# Design review: a minibinder against a DUF2255 family protein

Target, a DUF2255 family protein from Actinomycetes: MTPEELTLVCAAEELEIAARRWTPIWVVCVGAHPYVRSWYRRDTGWFAHVLKAGRAAVRVPGLQIDVTVEDIGALPAGLRSDIDAAYRTKYGRYGAGGVGPMVTDAAAATTLRLS

Starting minibinder, 87 residues: PEKEETATTLQQDINFLKWLKKWLAYLKDDKENKDQDKEFTKKIDKYLKLLKKALANPDKDPKKIAKLKQEVAAELQEITLWFADVR

The site is rich in aromatic side chains, including target Trp26, Trp39, Tyr40 and Tyr94, with charges supplied by target Glu14, Glu16, Arg21 and Arg41. The binder meets it mainly through helix 1, helix 3 and the C-terminal end. Structures and outcomes alike come from computation, and none has been confirmed by experiment.

Each round tests an edit on the baseline, the best design up to that point. Residues belong to the binder unless marked as the target's.

## Helix 1 and the loop after it

Round 1. The binder carrying Tyr26→Phe matches the baseline in predicted binding. Removing the hydroxyl costs a hydrogen bond to target Glu16, while the ring still rests on target Pro24. That bond appears to add little, and Tyr26 stays.

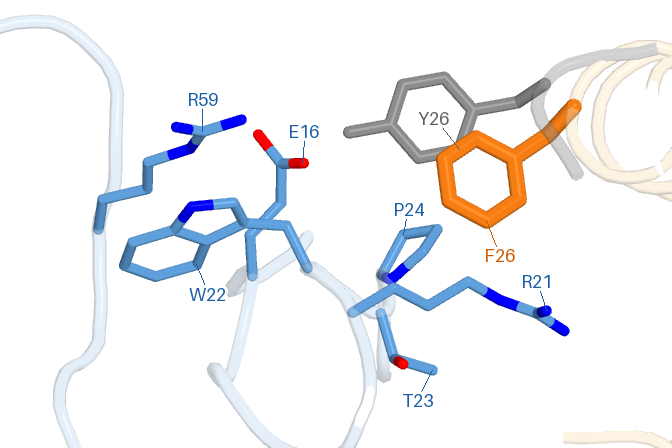
Tyr26→Phe near target Glu16 and Pro24, with the old side chain gray, the new one orange and target residues blue. Throughout, dashed lines are the polar contacts of just the one model drawn; some don't hold up in repeat predictions, and the text doesn't count them.

Round 2. Following Phe16→Gln, predicted binding is sharply reduced. Phe16 lies against target Trp26, Tyr94, Gly97 and Gly98, whereas the glutamine variant cannot be placed reliably. Aromatic rings and the exposed backbone of glycines probably suit a flat, nonpolar partner better than a flexible amide.

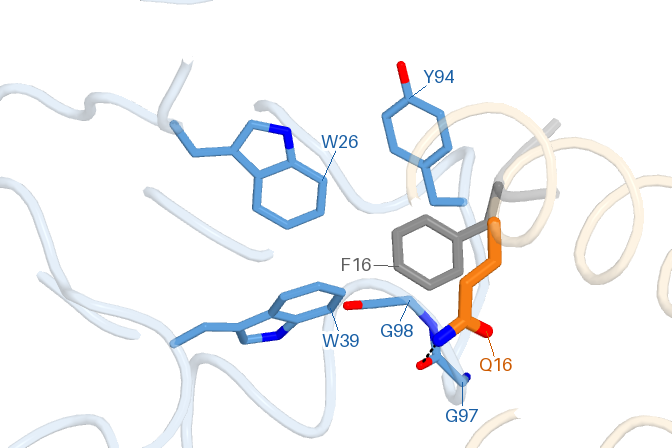
Phe16→Gln among target Trp26, Trp39, Tyr94, Gly97 and Gly98.

Round 3. With Asp29→Glu, the modelled interface is likely as good as the baseline's. Asp29, in the loop, forms a salt bridge with target Arg21, and the longer glutamate finds no lasting partner. The bridge seems dispensable, but the edit is not kept.

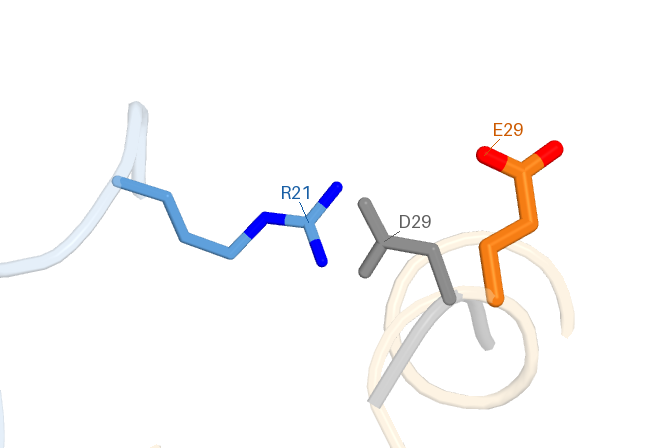
Asp29→Glu with target Arg21.

Round 4. The Gln12→Glu variant is predicted to bind about as well as the baseline. Glutamate keeps the packing against target Arg93 and Gly95 but cannot donate glutamine's hydrogen bond to the backbone of target Gly92. Elsewhere, Trp23 gains contact with target Glu14, and Leu27 with target Pro24. Gln12 stays.

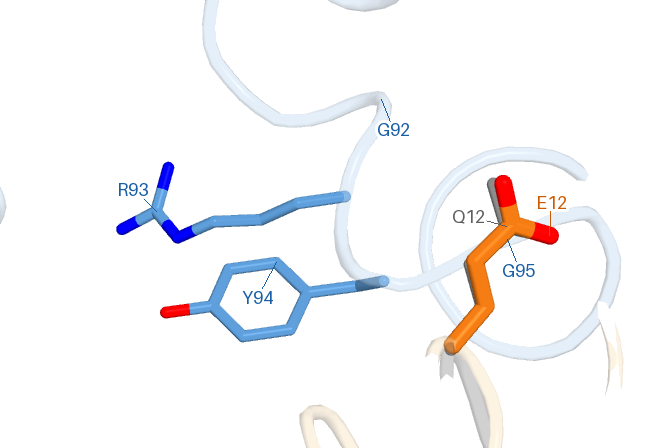
Gln12→Glu beside target Gly92, Arg93, Tyr94 and Gly95.

Round 5. Once Gln12→Thr is introduced, the computed interaction weakens greatly. No dependable bound arrangement emerges to compare with glutamine's contacts. Since glutamate manages without the bond to target Gly92, the likelier cause is threonine's short, β-branched side chain, which reaches less far and is less suited to a helix.

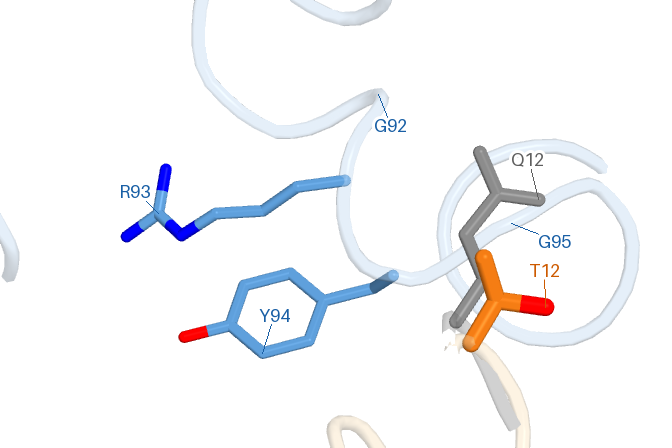
Gln12→Thr beside the target segment from Gly92 to Gly95.

Round 6. Consider Tyr26→Val, which tends to leave predicted binding alone. Valine gives up the hydrogen bond to target Glu16 yet still touches target Pro24. Together with the phenylalanine result, this suggests that a modest nonpolar contact is enough here. The baseline is unchanged.

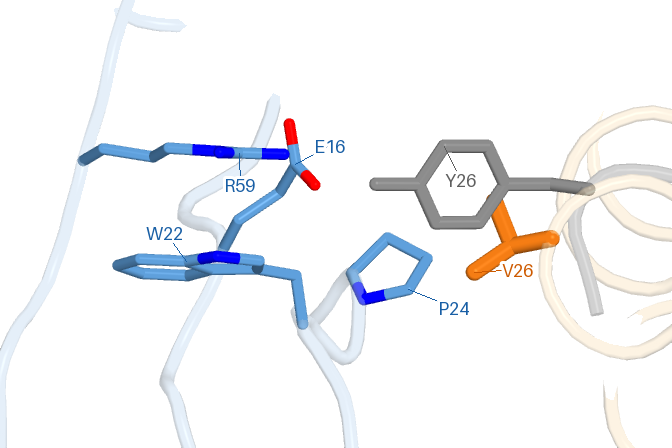
Tyr26→Val with target Glu16, Trp22 and Pro24.

## Around target Trp39, Tyr40 and Arg41

Round 7. The binder carrying Asp85→Glu is level with the baseline in predicted binding. The aspartate's salt bridge to target Arg41 gives way to glancing contact with target Arg41 and Thr44, and Gln12 loses its bond to target Gly92. This bridge also looks optional, and Asp85 stays.

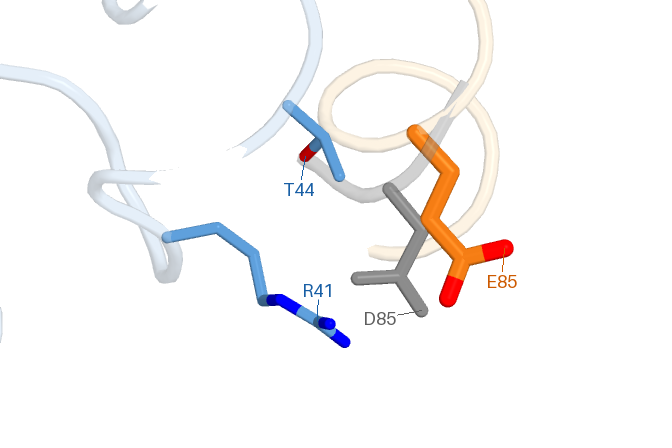
Asp85→Glu near target Arg41 and Thr44.

Round 8. Following Phe83→Leu, predicted binding is enhanced, and the variant becomes the baseline. Both side chains pack from helix 3 against target Trp39, while Tyr26 loses its bond to target Glu16. The contacts do not explain the gain, though the smaller leucine may fit the indole more comfortably.

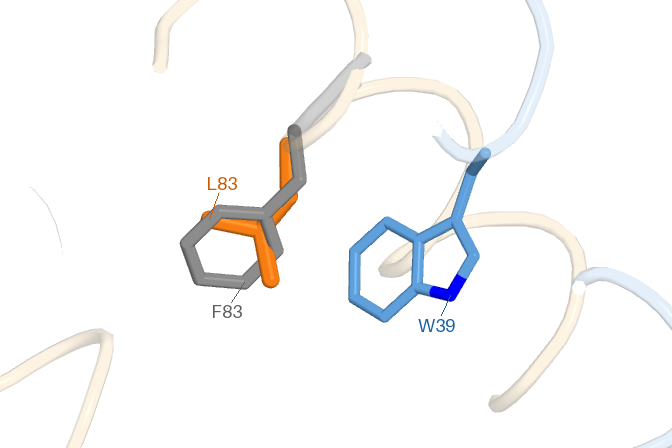
Phe83→Leu against target Trp39.

Round 9. With Leu20→Trp, the modelled interface is likely far worse than the baseline's. Leu20, on helix 1, only grazes target Trp39, and the tryptophan variant has no trustworthy placement. A light contact need not mean spare room: the large ring may crowd the interface or the binder's own helices.

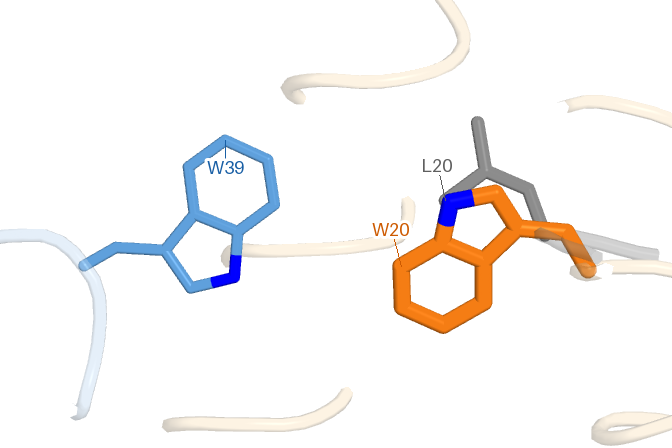
Leu20→Trp near target Trp39.

Round 10. The Thr80→Ile variant is expected to bind much like the baseline and is not kept. Threonine packs against target Trp39 and Tyr40 and hydrogen-bonds to the latter, while isoleucine retains only the tryptophan contact. Its extra nonpolar surface may offset the loss.

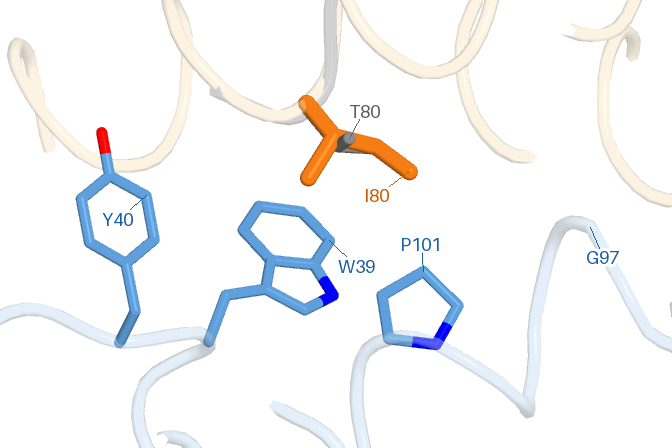
Thr80→Ile with target Trp39 and Tyr40.

Round 11. Once Ala84→Ile is introduced, the predicted interaction weakens. Isoleucine keeps alanine's contacts with target Trp39 and Tyr40 and adds target Arg41. However, Phe16 parts from target Trp26, Trp19 parts from target Trp39, and Thr80 loses its bond to target Tyr40. Nonpolar bulk here seems to unsettle the fit of both helices.

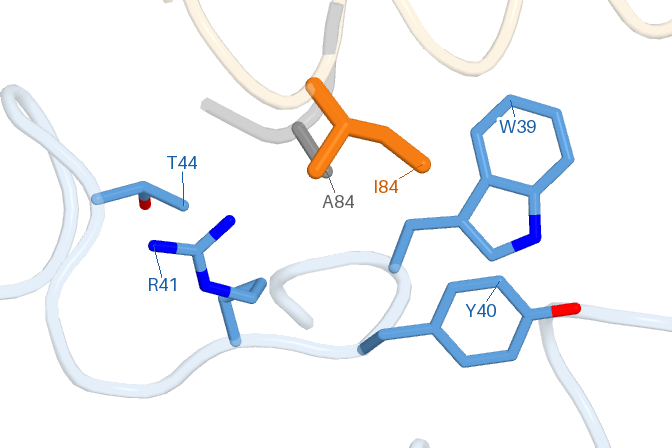
Ala84→Ile beside target Trp39, Tyr40, Arg41 and Thr44.

## The edge at target Arg93 and Gly95

Round 12. Consider Gln12→Leu, which tends to worsen predicted binding. In this baseline, glutamine touches target Arg93, Tyr94 and Gly95. Leucine misses the tyrosine, and Trp23 loses contact with target Thr23. A branched, nonpolar tip may be a poor match for this partly polar edge.

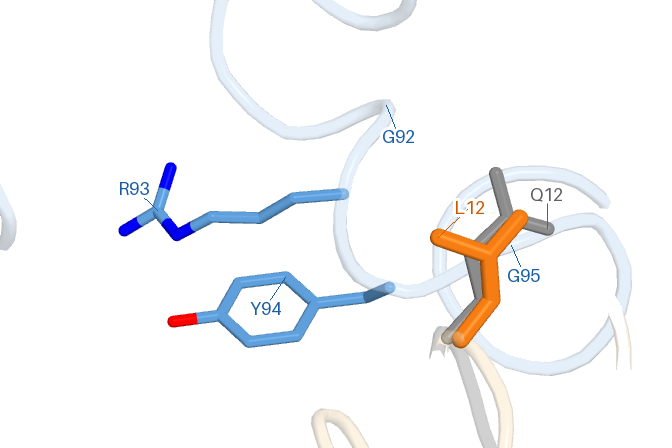
Gln12→Leu with target Arg93, Tyr94 and Gly95.

Round 13. The binder carrying Gln12→Glu, now alongside Leu83, matches the baseline in predicted binding. Like leucine, glutamate keeps target Arg93 and Gly95 and loses target Tyr94, so that loss alone cannot explain leucine's result. A long, polar side chain appears to be the preference, and Gln12 stays.

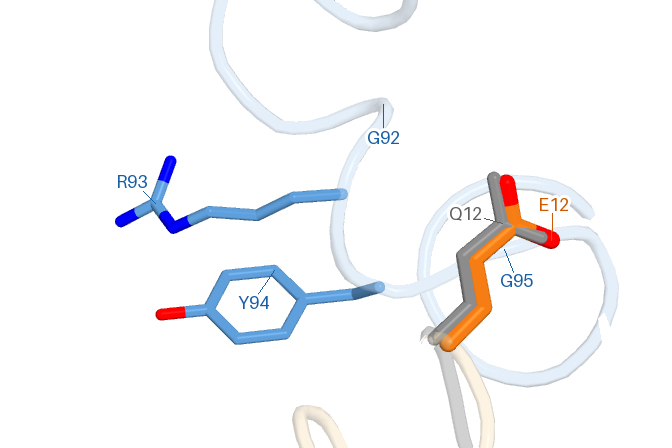
Gln12→Glu next to target Gly92 through Gly95.

## The end of helix 3

Round 14. Following Asp85→Pro, predicted binding is reduced. The salt bridge to target Arg41 disappears, and proline merely brushes target Thr44 and Gly45. Also lost are Asp30's bridge to target Arg21, Thr80's packing against target Tyr40 and Val86's backbone bond to target Arg20. Because glutamate at position 85 drops its bridge harmlessly, distortion of the helix by proline is the more plausible cause.

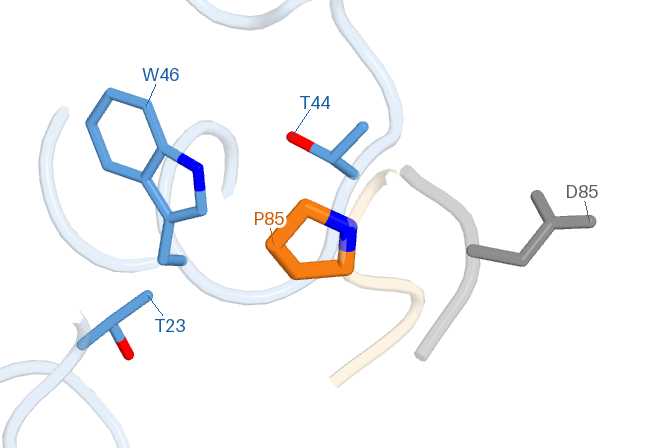
Asp85→Pro, with the old binder laid onto the new pose, near target Thr23, Thr44 and Trp46.

Round 15. With Ala84→Asp, the modelled interface is likely far better than the baseline's, and the edit is carried forward. Aspartate preserves the packing against target Trp39 and Tyr40 and adds hydrogen bonds to the backbone of target Trp39, Tyr40 and Arg41. Successive backbone NH groups in a loop can cradle a carboxylate, which probably explains why aspartate suits a position where isoleucine does not.

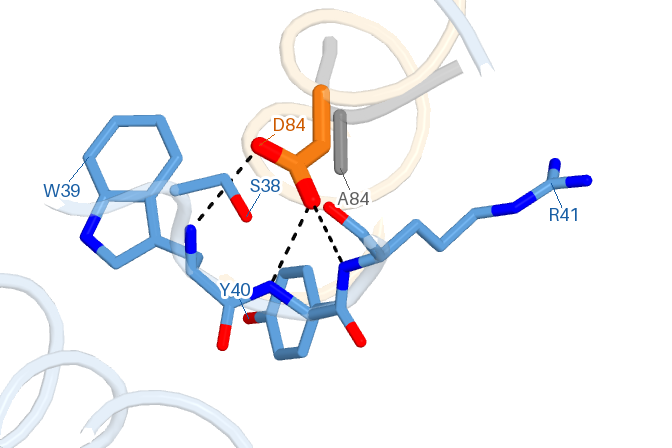
Ala84→Asp beside target Ser38, Trp39, Tyr40 and Arg41.

## Around target Tyr94 and Gly97

Round 16. The Trp19→Val variant is predicted to be a much stronger binder and becomes the baseline. Trp19 hydrogen-bonds to target Glu14 and packs against target Glu14, Trp26, Trp39 and Tyr94, whereas valine touches only the tyrosine. One helical turn away, Trp23 takes over the hydrogen bond and the packing against target Glu14 and Trp26.

The smaller residue may let this neighbor settle into a better position. That apparently outweighs the loss of Gln12's bond to target Gly92, Phe16's contact with target Trp39 and Trp23's contact with target Thr23.

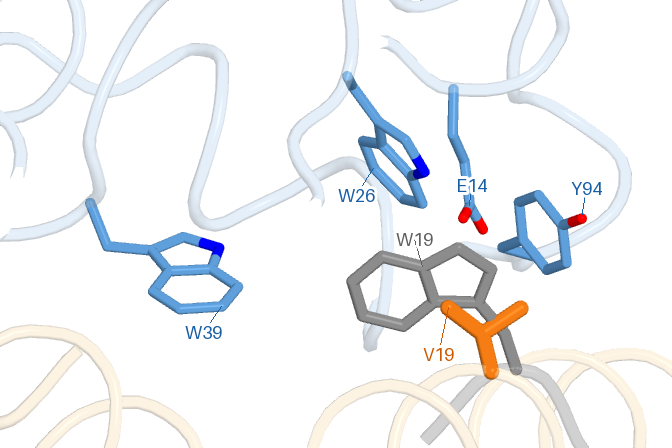
Trp19→Val among target Glu14, Trp26, Trp39 and Tyr94.

Round 17. Once Leu76→Asp is introduced, the computed interaction persists essentially unaltered. Leucine on helix 3 touches target Gly97, while aspartate makes no consistent contact with the target. The position appears peripheral, and Leu76 stays.

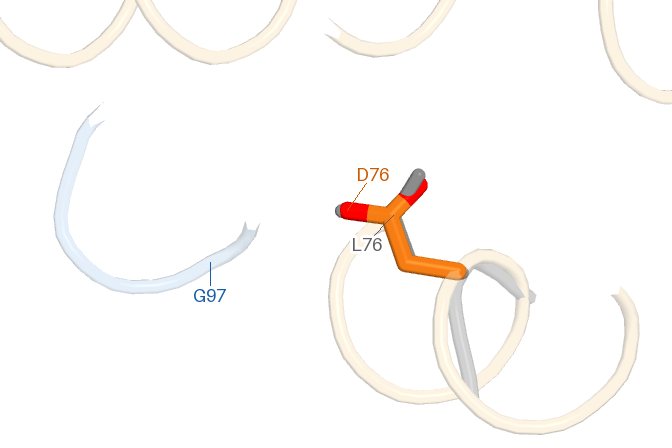
Leu76→Asp near target Gly97.

Round 18. Consider Asn15→Asp, which tends to leave predicted binding where it is. Packing against target Tyr94 survives, but the hydrogen bond to the backbone of target Arg93 goes, as does Gln12's contact with that arginine. Neither seems essential, and the baseline stands.

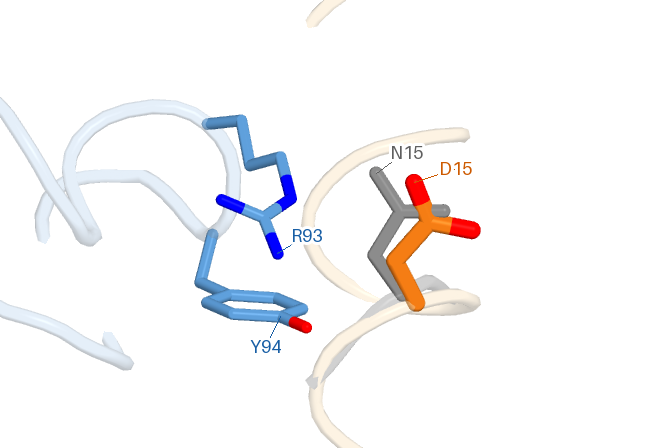
Asn15→Asp with target Arg93 and Tyr94.

## The whole interface

The best design overall combines Trp19→Val, Phe83→Leu and Ala84→Asp. It ranks far above the start in predicted binding, and its interface is modelled with confidence.

Final sequence: PEKEETATTLQQDINFLKVLKKWLAYLKDDKENKDQDKEFTKKIDKYLKLLKKALANPDKDPKKIAKLKQEVAAELQEITLWLDDVR

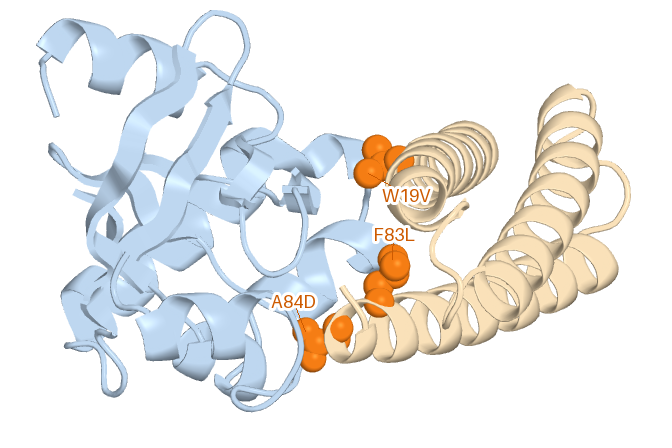
The final complex, with the target pale blue, the binder pale orange and side chains that differ from the start as orange spheres.

On helix 1, the predictions favor an aromatic ring at position 16 against target Trp26, Tyr94, Gly97 and Gly98. They prefer a small nonpolar residue at 19, with Trp23 reaching target Glu14 and Trp26, although the role of Trp23 is inferred from contacts alone. Position 12 does best with a long polar side chain, either glutamine or glutamate.

On helix 3, they favor aspartate at 84, bonded to the backbone of target Trp39 through Arg41 and, in the final model, to target Ser38. Leucine is preferred over phenylalanine at 83, against target Trp39.

Positions 15, 26, 29, 76 and 80 tolerate the substitutions tried, and 85 accepts glutamate, even when a hydrogen bond or salt bridge is lost. The predictions argue against glutamine at 16, threonine or leucine at 12, tryptophan at 20, isoleucine at 84 and proline at 85.